Q: The target is a YdhG-like domain-containing protein: MGKTVDDYISGLPAWQASAAQALRADILATGEVVEAMKWGHPVFEAGGPVCLIKAFPKWMTFGFWRGVELKDLDARLGGDNPKMAFIKLSEGEAISAADVARLVRAGVALNREKGDPLKAK

The starting binder is a nanobody, numbered sequentially along its chain: EVQLVESGGGLVQAGGSLRLSCAASGFTVSSQFMTWYRQAPGKEREWVAAIKQDGSTTYADSVKGRFTISRDNSKNTVYLQMNSLKPEDTAVYYCNVIVSISGGQYRPYWGQGTQVTVSS

Co-folded model of the target and the binder:
Amino acid sequence: MGKTVDDYISGLPAWQASAAQALRADILATGEVVEAMKWGHPVFEAGGPVCLIKAFPKWMTFGFWRGVELKDLDARLGGDNPKMAFIKLSEGEAISAADVARLVRAGVALNREKGDPLKAK
Amino acid sequence: EVQLVESGGGLVQAGGSLRLSCAASGFTVSSQFMTWYRQAPGKEREWVAAIKQDGSTTYADSVKGRFTISRDNSKNTVYLQMNSLKPEDTAVYYCNVIVSISGGQYRPYWGQGTQVTVSS
């Protein structure tokens, strides 16, 4: 049962639970997105998906559906997906609340401008 | 409506103890994932300890064995017992909750914070 974002975070190792909850709080503090569980991990939406949190055995990611368009806001965004980009976080790494808010707001603005990224042309 | 009020901070010598309280209103602490964070000057906010709805607890490695999170459901209050304090524990300590609001939306709430200062 991957029922709520609370359930997801509660099942993580301590450092990942810590990082995920901090990101979740900062994402939600923008007031511009709603959270859901989709594809087995937290997804944050505004007119379609904006960003995600996903834990792996030794790291976690903070990813954006339109992340390629956000790369000049944050050099940590990477990956080889043509539209999505991800920030990889290892234990002890963090993203400031200000950087999280800036990226989330920019992602929301892109969905407002261009529509739902899953309904791409 | 939802409020969190931290208290119990202060100045203490290294090796000492403090007990922080997070008094909650507008929700029931036993129904929520309750978390303590701390932020030292010039540093990112870091997670310290959490207590799940079922009462199980988790801790950051830096505090494991020294800090204990607990709650008193009759007082709707979460505690952080801090023993064997070190200068590195100096920070403002915050409690946090993320609660559902209408329409299935979730909102984070933080307390005002309570200062803990550990002198060497």
């Amino acid at each position: 049962m991957g029922k709520t974002v609370d359930d997801y975070i509660s099942g993580l190792p301590a450092w990942q639970a810590s990082a995920a909850q901090a990101l979740r709080a900062d994402i939600l503090a923008t007031g511009e997105v709603v959270e859901a569980m989709k594809w087995g991990h937290p997804v944050f939406e505004a007119g379609g998906p904006v960003c995600l949190i996903k834990a792996f055995p030794k790291w976690m990611t903070f990813g954006f559906w339109r992340g390629v368009e956000l790369k000049d806001l944050d050099a940590r965004l990477g990956g080889d997906n043509p539209k999505m980009a991800f920030i990889k976080l290892s234990e002890g790494e963090a993203i400031s609340a200000a950087d999280v808010a800036r990226l989330v707001r920019a992602g929301v603005a892109l969905n407002r401008e261009k529509g739902d990224p899953l309904k791409a042309k | 409506e939802v409020q969190l009020v931290e208290s119990g901070g202060g100045l203490v010598q290294a090796g000492g103890s403090l007990r922080l309280s997070c008094a909650a209103s507008g929700f029931t602490v036993s129904s929520q994932f309750m978390t303590w964070y701390r932020q030292a000057p010039g540093k990112e906010r870091e997670w310290v300890a959490a207590i799940k709805q079922d009462g199980s607890t988790t801790y950051a490695d830096s505090v494991k064995g020294r800090f204990t999170i607990s709650r008193d459901n009759s007082k709707n209050t979460v505690y952080l017992q801090m023993n064997s304090l070190k200068p590195e524990d100096t920070a403002v300590y915050y409690c946090n909750v993320i609660v559902s609001i209408s329409g299935g939306q979730y909102r984070p709430y933080w307390g005002q914070g309570t200062q803990v200062t550990v002198s060497s």

A: All structures and mutation effects here are computed predictions, not measurements.

Q: Does the variant with I98T, Q105E, Y106I and P108N weaken or strengthen the association?

A: It is predicted to weaken it, so the starting binder remains the reference. All four positions are in CDR3: I98 rests on target R24, A25 and L28, Q105 on target V34, Y106 on target E35, and P108 on target L28 and A29. The variant cannot be placed reliably, so its contacts are unknown and no single mutation can be blamed.

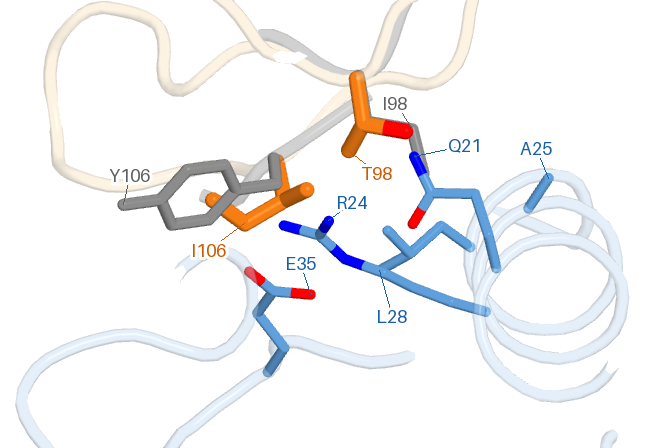
Y106I and I98T are overlaid on the earlier pose near target R24, A25, L28 and E35, with old side chains gray, new ones orange and target residues blue. Each close-up shows one of several predicted models, with close polar atoms joined by dashes; a bond that most other predictions lack is treated as absent in the text.

Q: How would you describe the impact of Q32H, K52F, G104P and Y106K on binding?

A: Positive, the predictions suggest, and this becomes the reference. In CDR3, K106 forms a salt bridge with target E35, despite the like charge of target R24 nearby. P104 meets target V34, where glycine had no lasting contact, and binder Q105 gains a hydrogen bond to the target's G31 backbone. F52 in CDR2 sits against target S10 as lysine did, while Q32H in CDR1 loses a faint contact with target D6. Their contributions cannot be separated here.

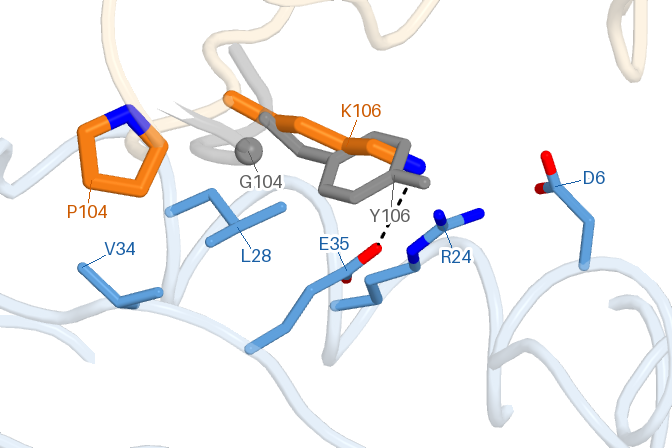
Y106K and G104P are shown with target R24, V34 and E35.

Q: My colleague thinks the variant with F33M and T58N binds more poorly than the reference. Is that true?

A: No, it is predicted to bind far more strongly, and both mutations are kept. M33 in CDR1 retains the ring's contacts with target I9 and Q21, adding packing and a backbone hydrogen bond to target D6. In CDR2, T58 only grazed target A14, whereas N58 lies against it and hydrogen-bonds to the target's L12 backbone.

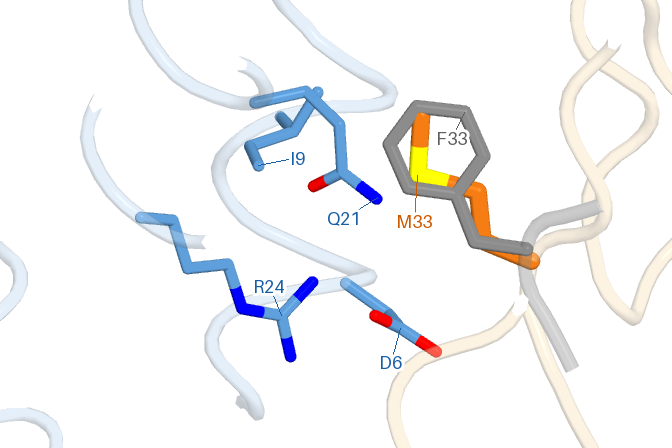
F33M is shown with target D6, I9, Q21 and R24.

Q: Is Q53S expected to enhance or reduce affinity?

A: It is expected to enhance it, and joins the reference. This CDR2 glutamine only brushed target D6, and serine has no stable contact. Trimming a flexible, little-used side chain may help, but no new interaction explains the gain.

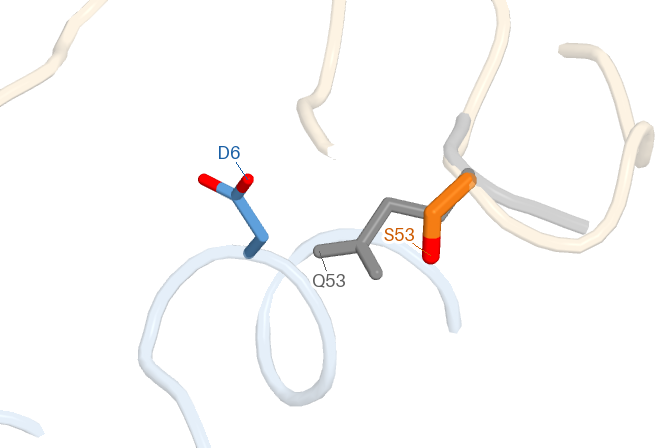
Q53S is shown with target D6.

Q: Does P104L improve binding?

A: No, predicted binding is far worse, so proline stays. Leucine still reaches target V34, but binder Q105 loses its hydrogen bond to the target's G31 backbone. Proline restricts the backbone, and may hold CDR3 in a shape that positions its neighbor.

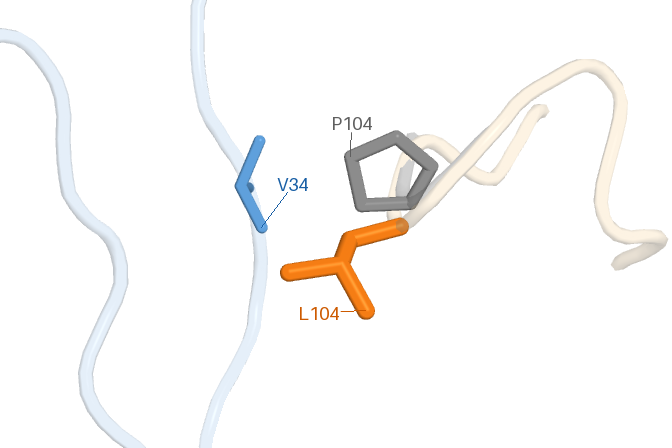
P104L is shown with target V34.

Q: Do V99A and S100K together weaken or strengthen the association?

A: They weaken the modelled association and are dropped. Neither CDR3 position engages the target steadily, before or after. Binder Q105 replaces P104 against target V34, which suggests an indirect effect on loop shape.

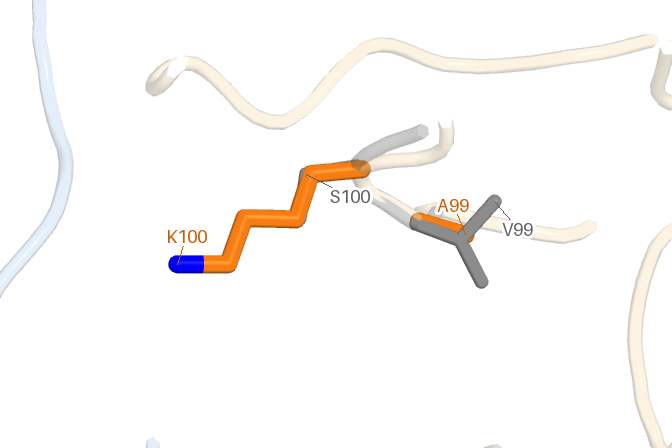
V99A and S100K are shown, with no target residue close enough to draw.

Q: What impact do M33K, F52W, K106Y and P108S have on binding?

A: A strongly negative one is predicted, and the reference stands. The mutations put a charge where M33 met target I9, enlarge the ring beside target I9 and S10, remove the charge paired with target E35, and replace the proline on target A25, L28 and A29. With no trustworthy arrangement of the complex, the cause stays unclear.

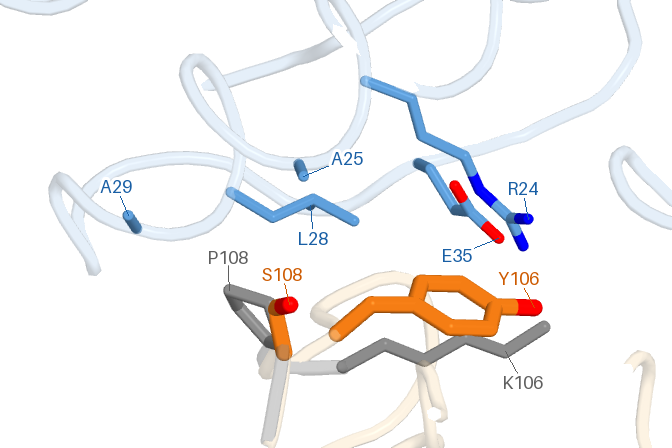
K106Y and P108S are overlaid on the earlier pose near target R24, A25, L28, A29 and E35.

Q: Does the N96S variant bind more poorly, as my colleague suspects?

A: No, it is computed to bind more strongly and becomes the reference. N96, at the base of CDR3, made only glancing contact with target Q21, and serine makes none that persists. A smaller residue may leave more room, though the contacts do not establish why it helps.

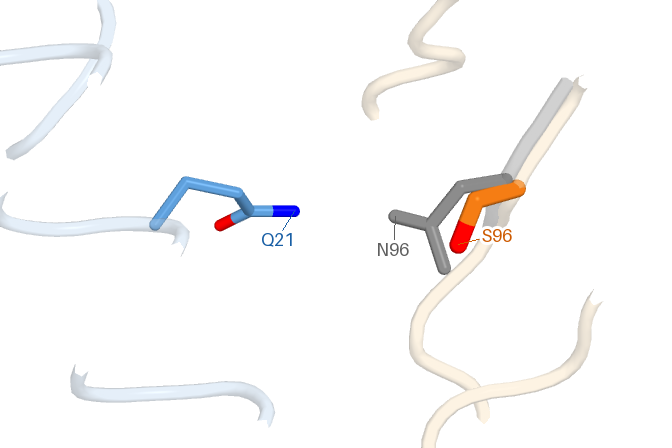
N96S is shown with target Q21.

Q: Should the combination of N58V, Y59W, I98V and P104K enhance or reduce affinity?

A: It is expected to reduce it sharply and is not kept. V58 still meets target A14, but its side chain cannot hydrogen-bond to the target's L12 backbone. The shorter V98 keeps target R24 while losing A25 and L28. K104 leaves target V34, and binder Q105 moves there from target G31. W59 in CDR2, like tyrosine, only skims target A14. Any of these losses could contribute.

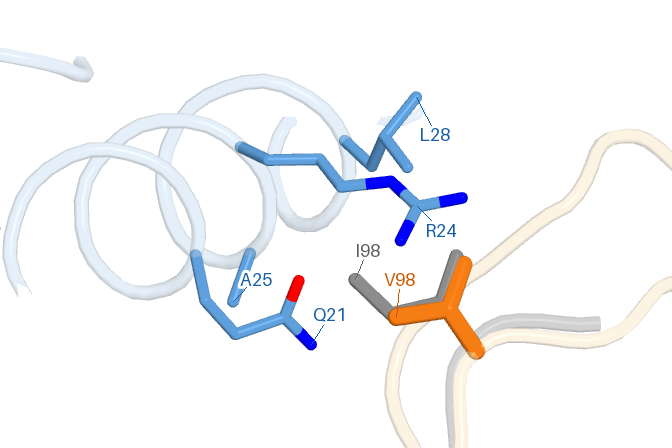
I98V is shown with target Q21, R24, A25 and L28.

Q: Does P108I improve binding?

A: No, it is roughly neutral in the prediction, so proline stays. Isoleucine keeps the contact with target A25 but gives up L28 and A29, which suggests that this position need not reach all three.

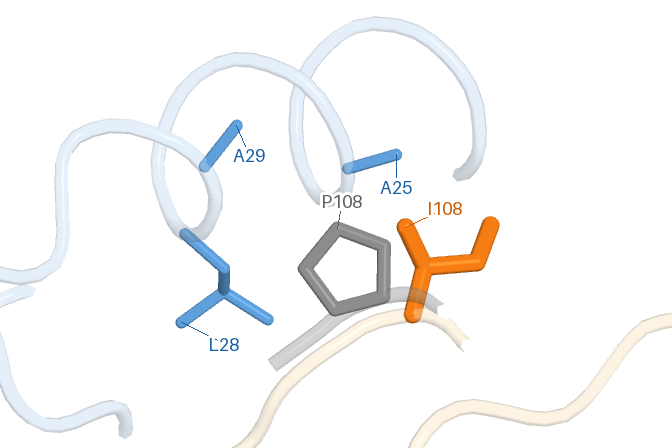
P108I is shown with target A25, L28 and A29.

Q: Does K106L weaken or strengthen the association?

A: It is predicted to weaken it, so lysine is retained. Leucine still lies against target E35 and avoids the like charge of target R24, but it cannot form a salt bridge. The attraction apparently outweighs the repulsion.

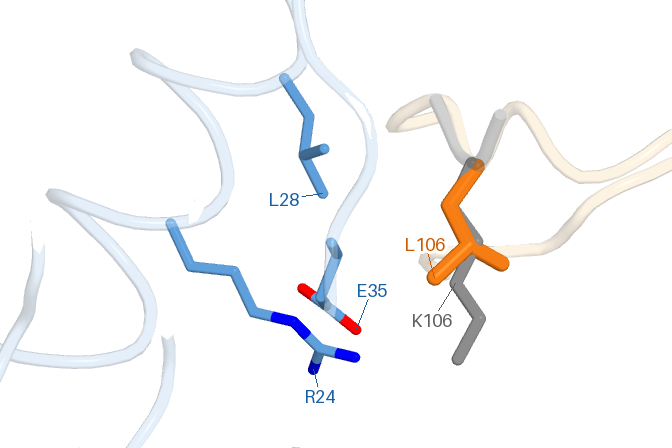
K106L is shown with target R24, L28 and E35.

Q: How would you describe the impact of F52W with P108Y?

A: Strongly negative for predicted binding, and neither is adopted. F52 fitted against target I9 and S10, and P108 against target A25, L28 and A29. Larger rings may crowd these helical surfaces, but the variant has no dependable placement to confirm that.

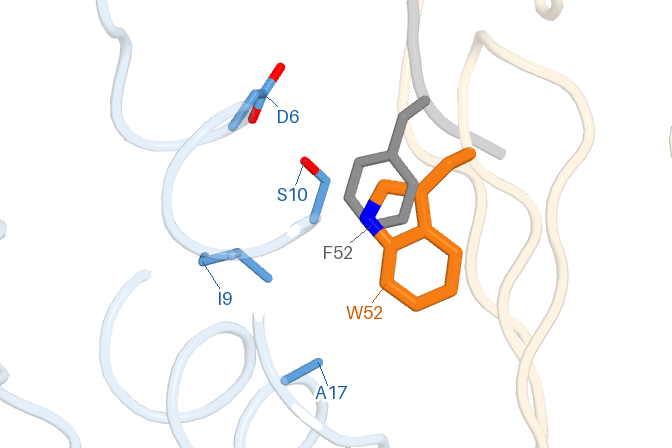
F52W is shown with target D6, I9, S10 and A17.

Q: My colleague expects poorer binding from N58V, P104T, Q105E and R107E together. Do you agree?

A: Yes, predicted binding is far poorer, and the reference is unchanged. V58 loses the hydrogen bond to target L12, and T104 leaves target V34. E105 settles on that valine, without glutamine's bonds to the target backbone at G31 and V33, while R107E in CDR3 loses a marginal contact with target G31.

The whole binder shifts: M33 lets go of target D6, K106 forms a salt bridge there and stops packing against target E35, and binder W110 meets target A25. These new contacts apparently do not compensate.

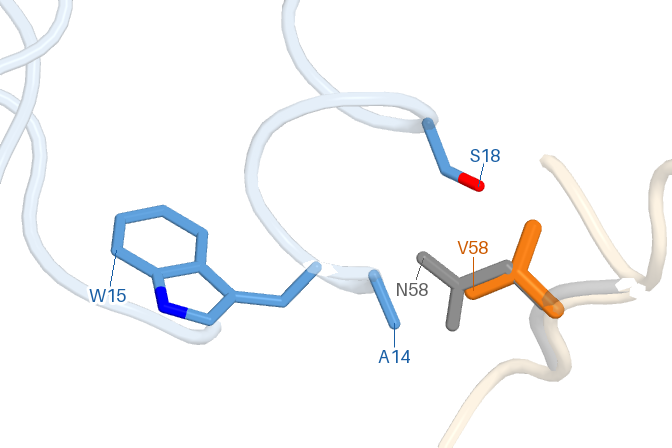
N58V is shown near target A14, W15 and S18, with the old binder overlaid on the new pose.

Q: Is M33R expected to be affinity-enhancing or affinity-reducing?

A: It is expected to be strongly reducing, so methionine stays. Arginine keeps target Q21 and hydrogen-bonds to target S18 and the A17 backbone, but abandons target D6 and I9. Binder F52, N58 and P104 also lose their respective contacts with target I9, L12 and V34. Accommodating the long, charged side chain seems to disturb the wider interface.

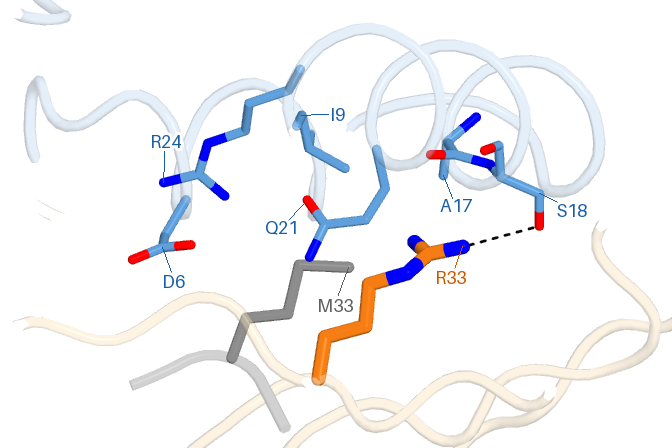
M33R is shown with target D6, I9, A17, S18 and Q21.

Q: Does Y59F with P108T improve binding?

A: No, it makes computed binding much worse, and both are discarded. Binder position 59 hardly reaches target A14 with either ring. T108 retains only a light touch on target A25, and binder Q105 loses its packing on target G31 and its bond to the target's V33 backbone. Since isoleucine was tolerated at 108, poorer nonpolar contact with target A25 may matter, although Y59F could also contribute.

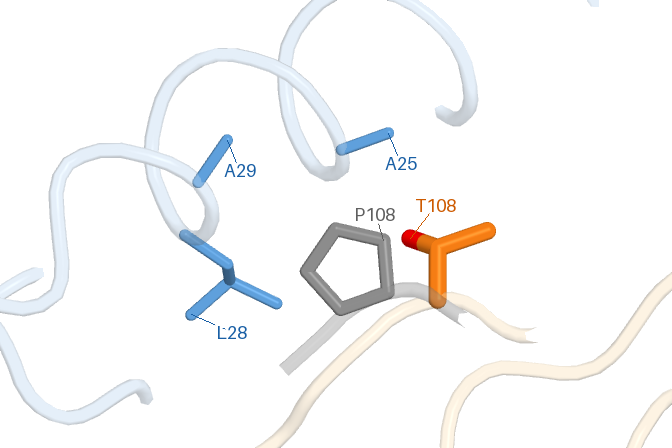
P108T is shown with target A25, L28 and A29.

Q: Does M33Q weaken or strengthen the association?

A: It greatly weakens the predicted association and is not kept. Glutamine preserves the contacts with target D6 and adds hydrogen bonds to target D6 and Q21, but no longer packs against target I9 or Q21. Because it is similar in length to methionine, the loss of nonpolar packing is a plausible cause.

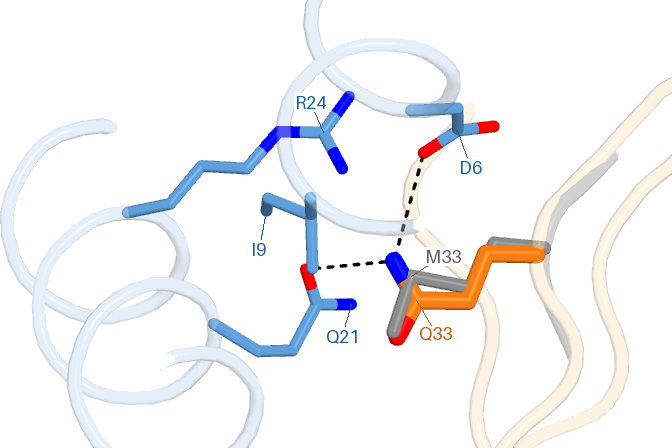
M33Q is shown with target D6, I9, Q21 and R24.

Q: What is the impact of M33F on binding?

A: Strongly negative, according to the prediction, so M33 remains. The original phenylalanine touches target D6, I9 and Q21 but lacks the backbone hydrogen bond to D6, and binder N58 loses its bond to target L12. Hydrophobicity alone seems insufficient, and methionine's flexibility may let both bonds form.

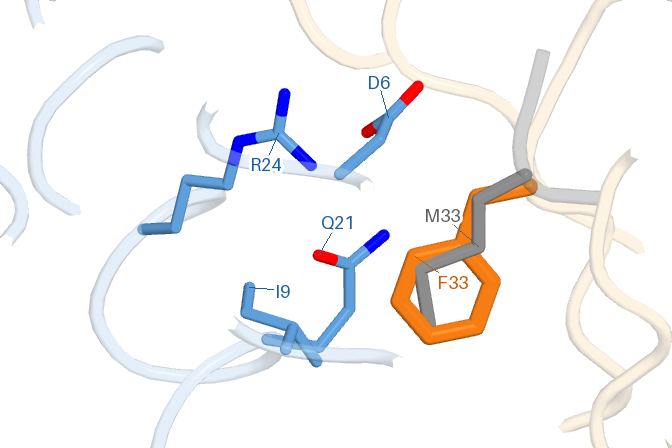
M33F is shown with target D6, I9, Q21 and R24.

Q: Which design is best overall?

A: The one carrying Q32H, F33M, K52F, Q53S, T58N, N96S, G104P and Y106K. It has a confidently modelled interface and is predicted to bind far better than the starting binder.

Its sequence is: EVQLVESGGGLVQAGGSLRLSCAASGFTVSSHMMTWYRQAPGKEREWVAAIFSDGSTNYADSVKGRFTISRDNSKNTVYLQMNSLKPEDTAVYYCSVIVSISGPQKRPYWGQGTQVTVSS

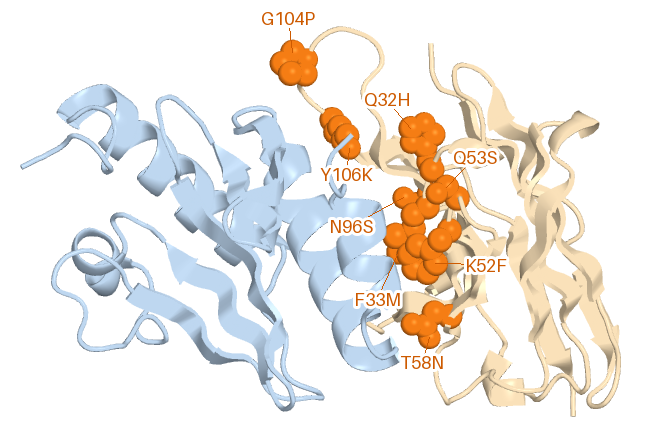
The final complex is shown with the target pale blue, the binder pale orange and side chains that differ from the start as orange spheres.

Q: What does this target want from a binder?

A: The predictions favor nonpolar packing on its helices, supported by hydrogen bonds to its backbone and a salt bridge. The clearest preferences are flexible, nonpolar M33 against target D6, I9 and Q21, rigid P104 at target V34, and positive K106 beside target E35. Binder position 108 accepts proline or isoleucine against target A25.

Other contacts lack the support of a single mutation: F52 on target I9 and S10, I98 on target R24, A25 and L28, and framework W47 on target A14 and S18. The same holds for the binder's amides, with N58 bonding to the target backbone at L12 and Q105 at G31 and V33. Small serines are favored at the binder's peripheral positions 53 and 96.

The predictions argue against arginine, glutamine or phenylalanine at binder position 33, leucine at 104 or 106, and enlarging 52 and 108 together. They also disfavor new hydrogen bonds at 33 that come at the expense of packing against target I9.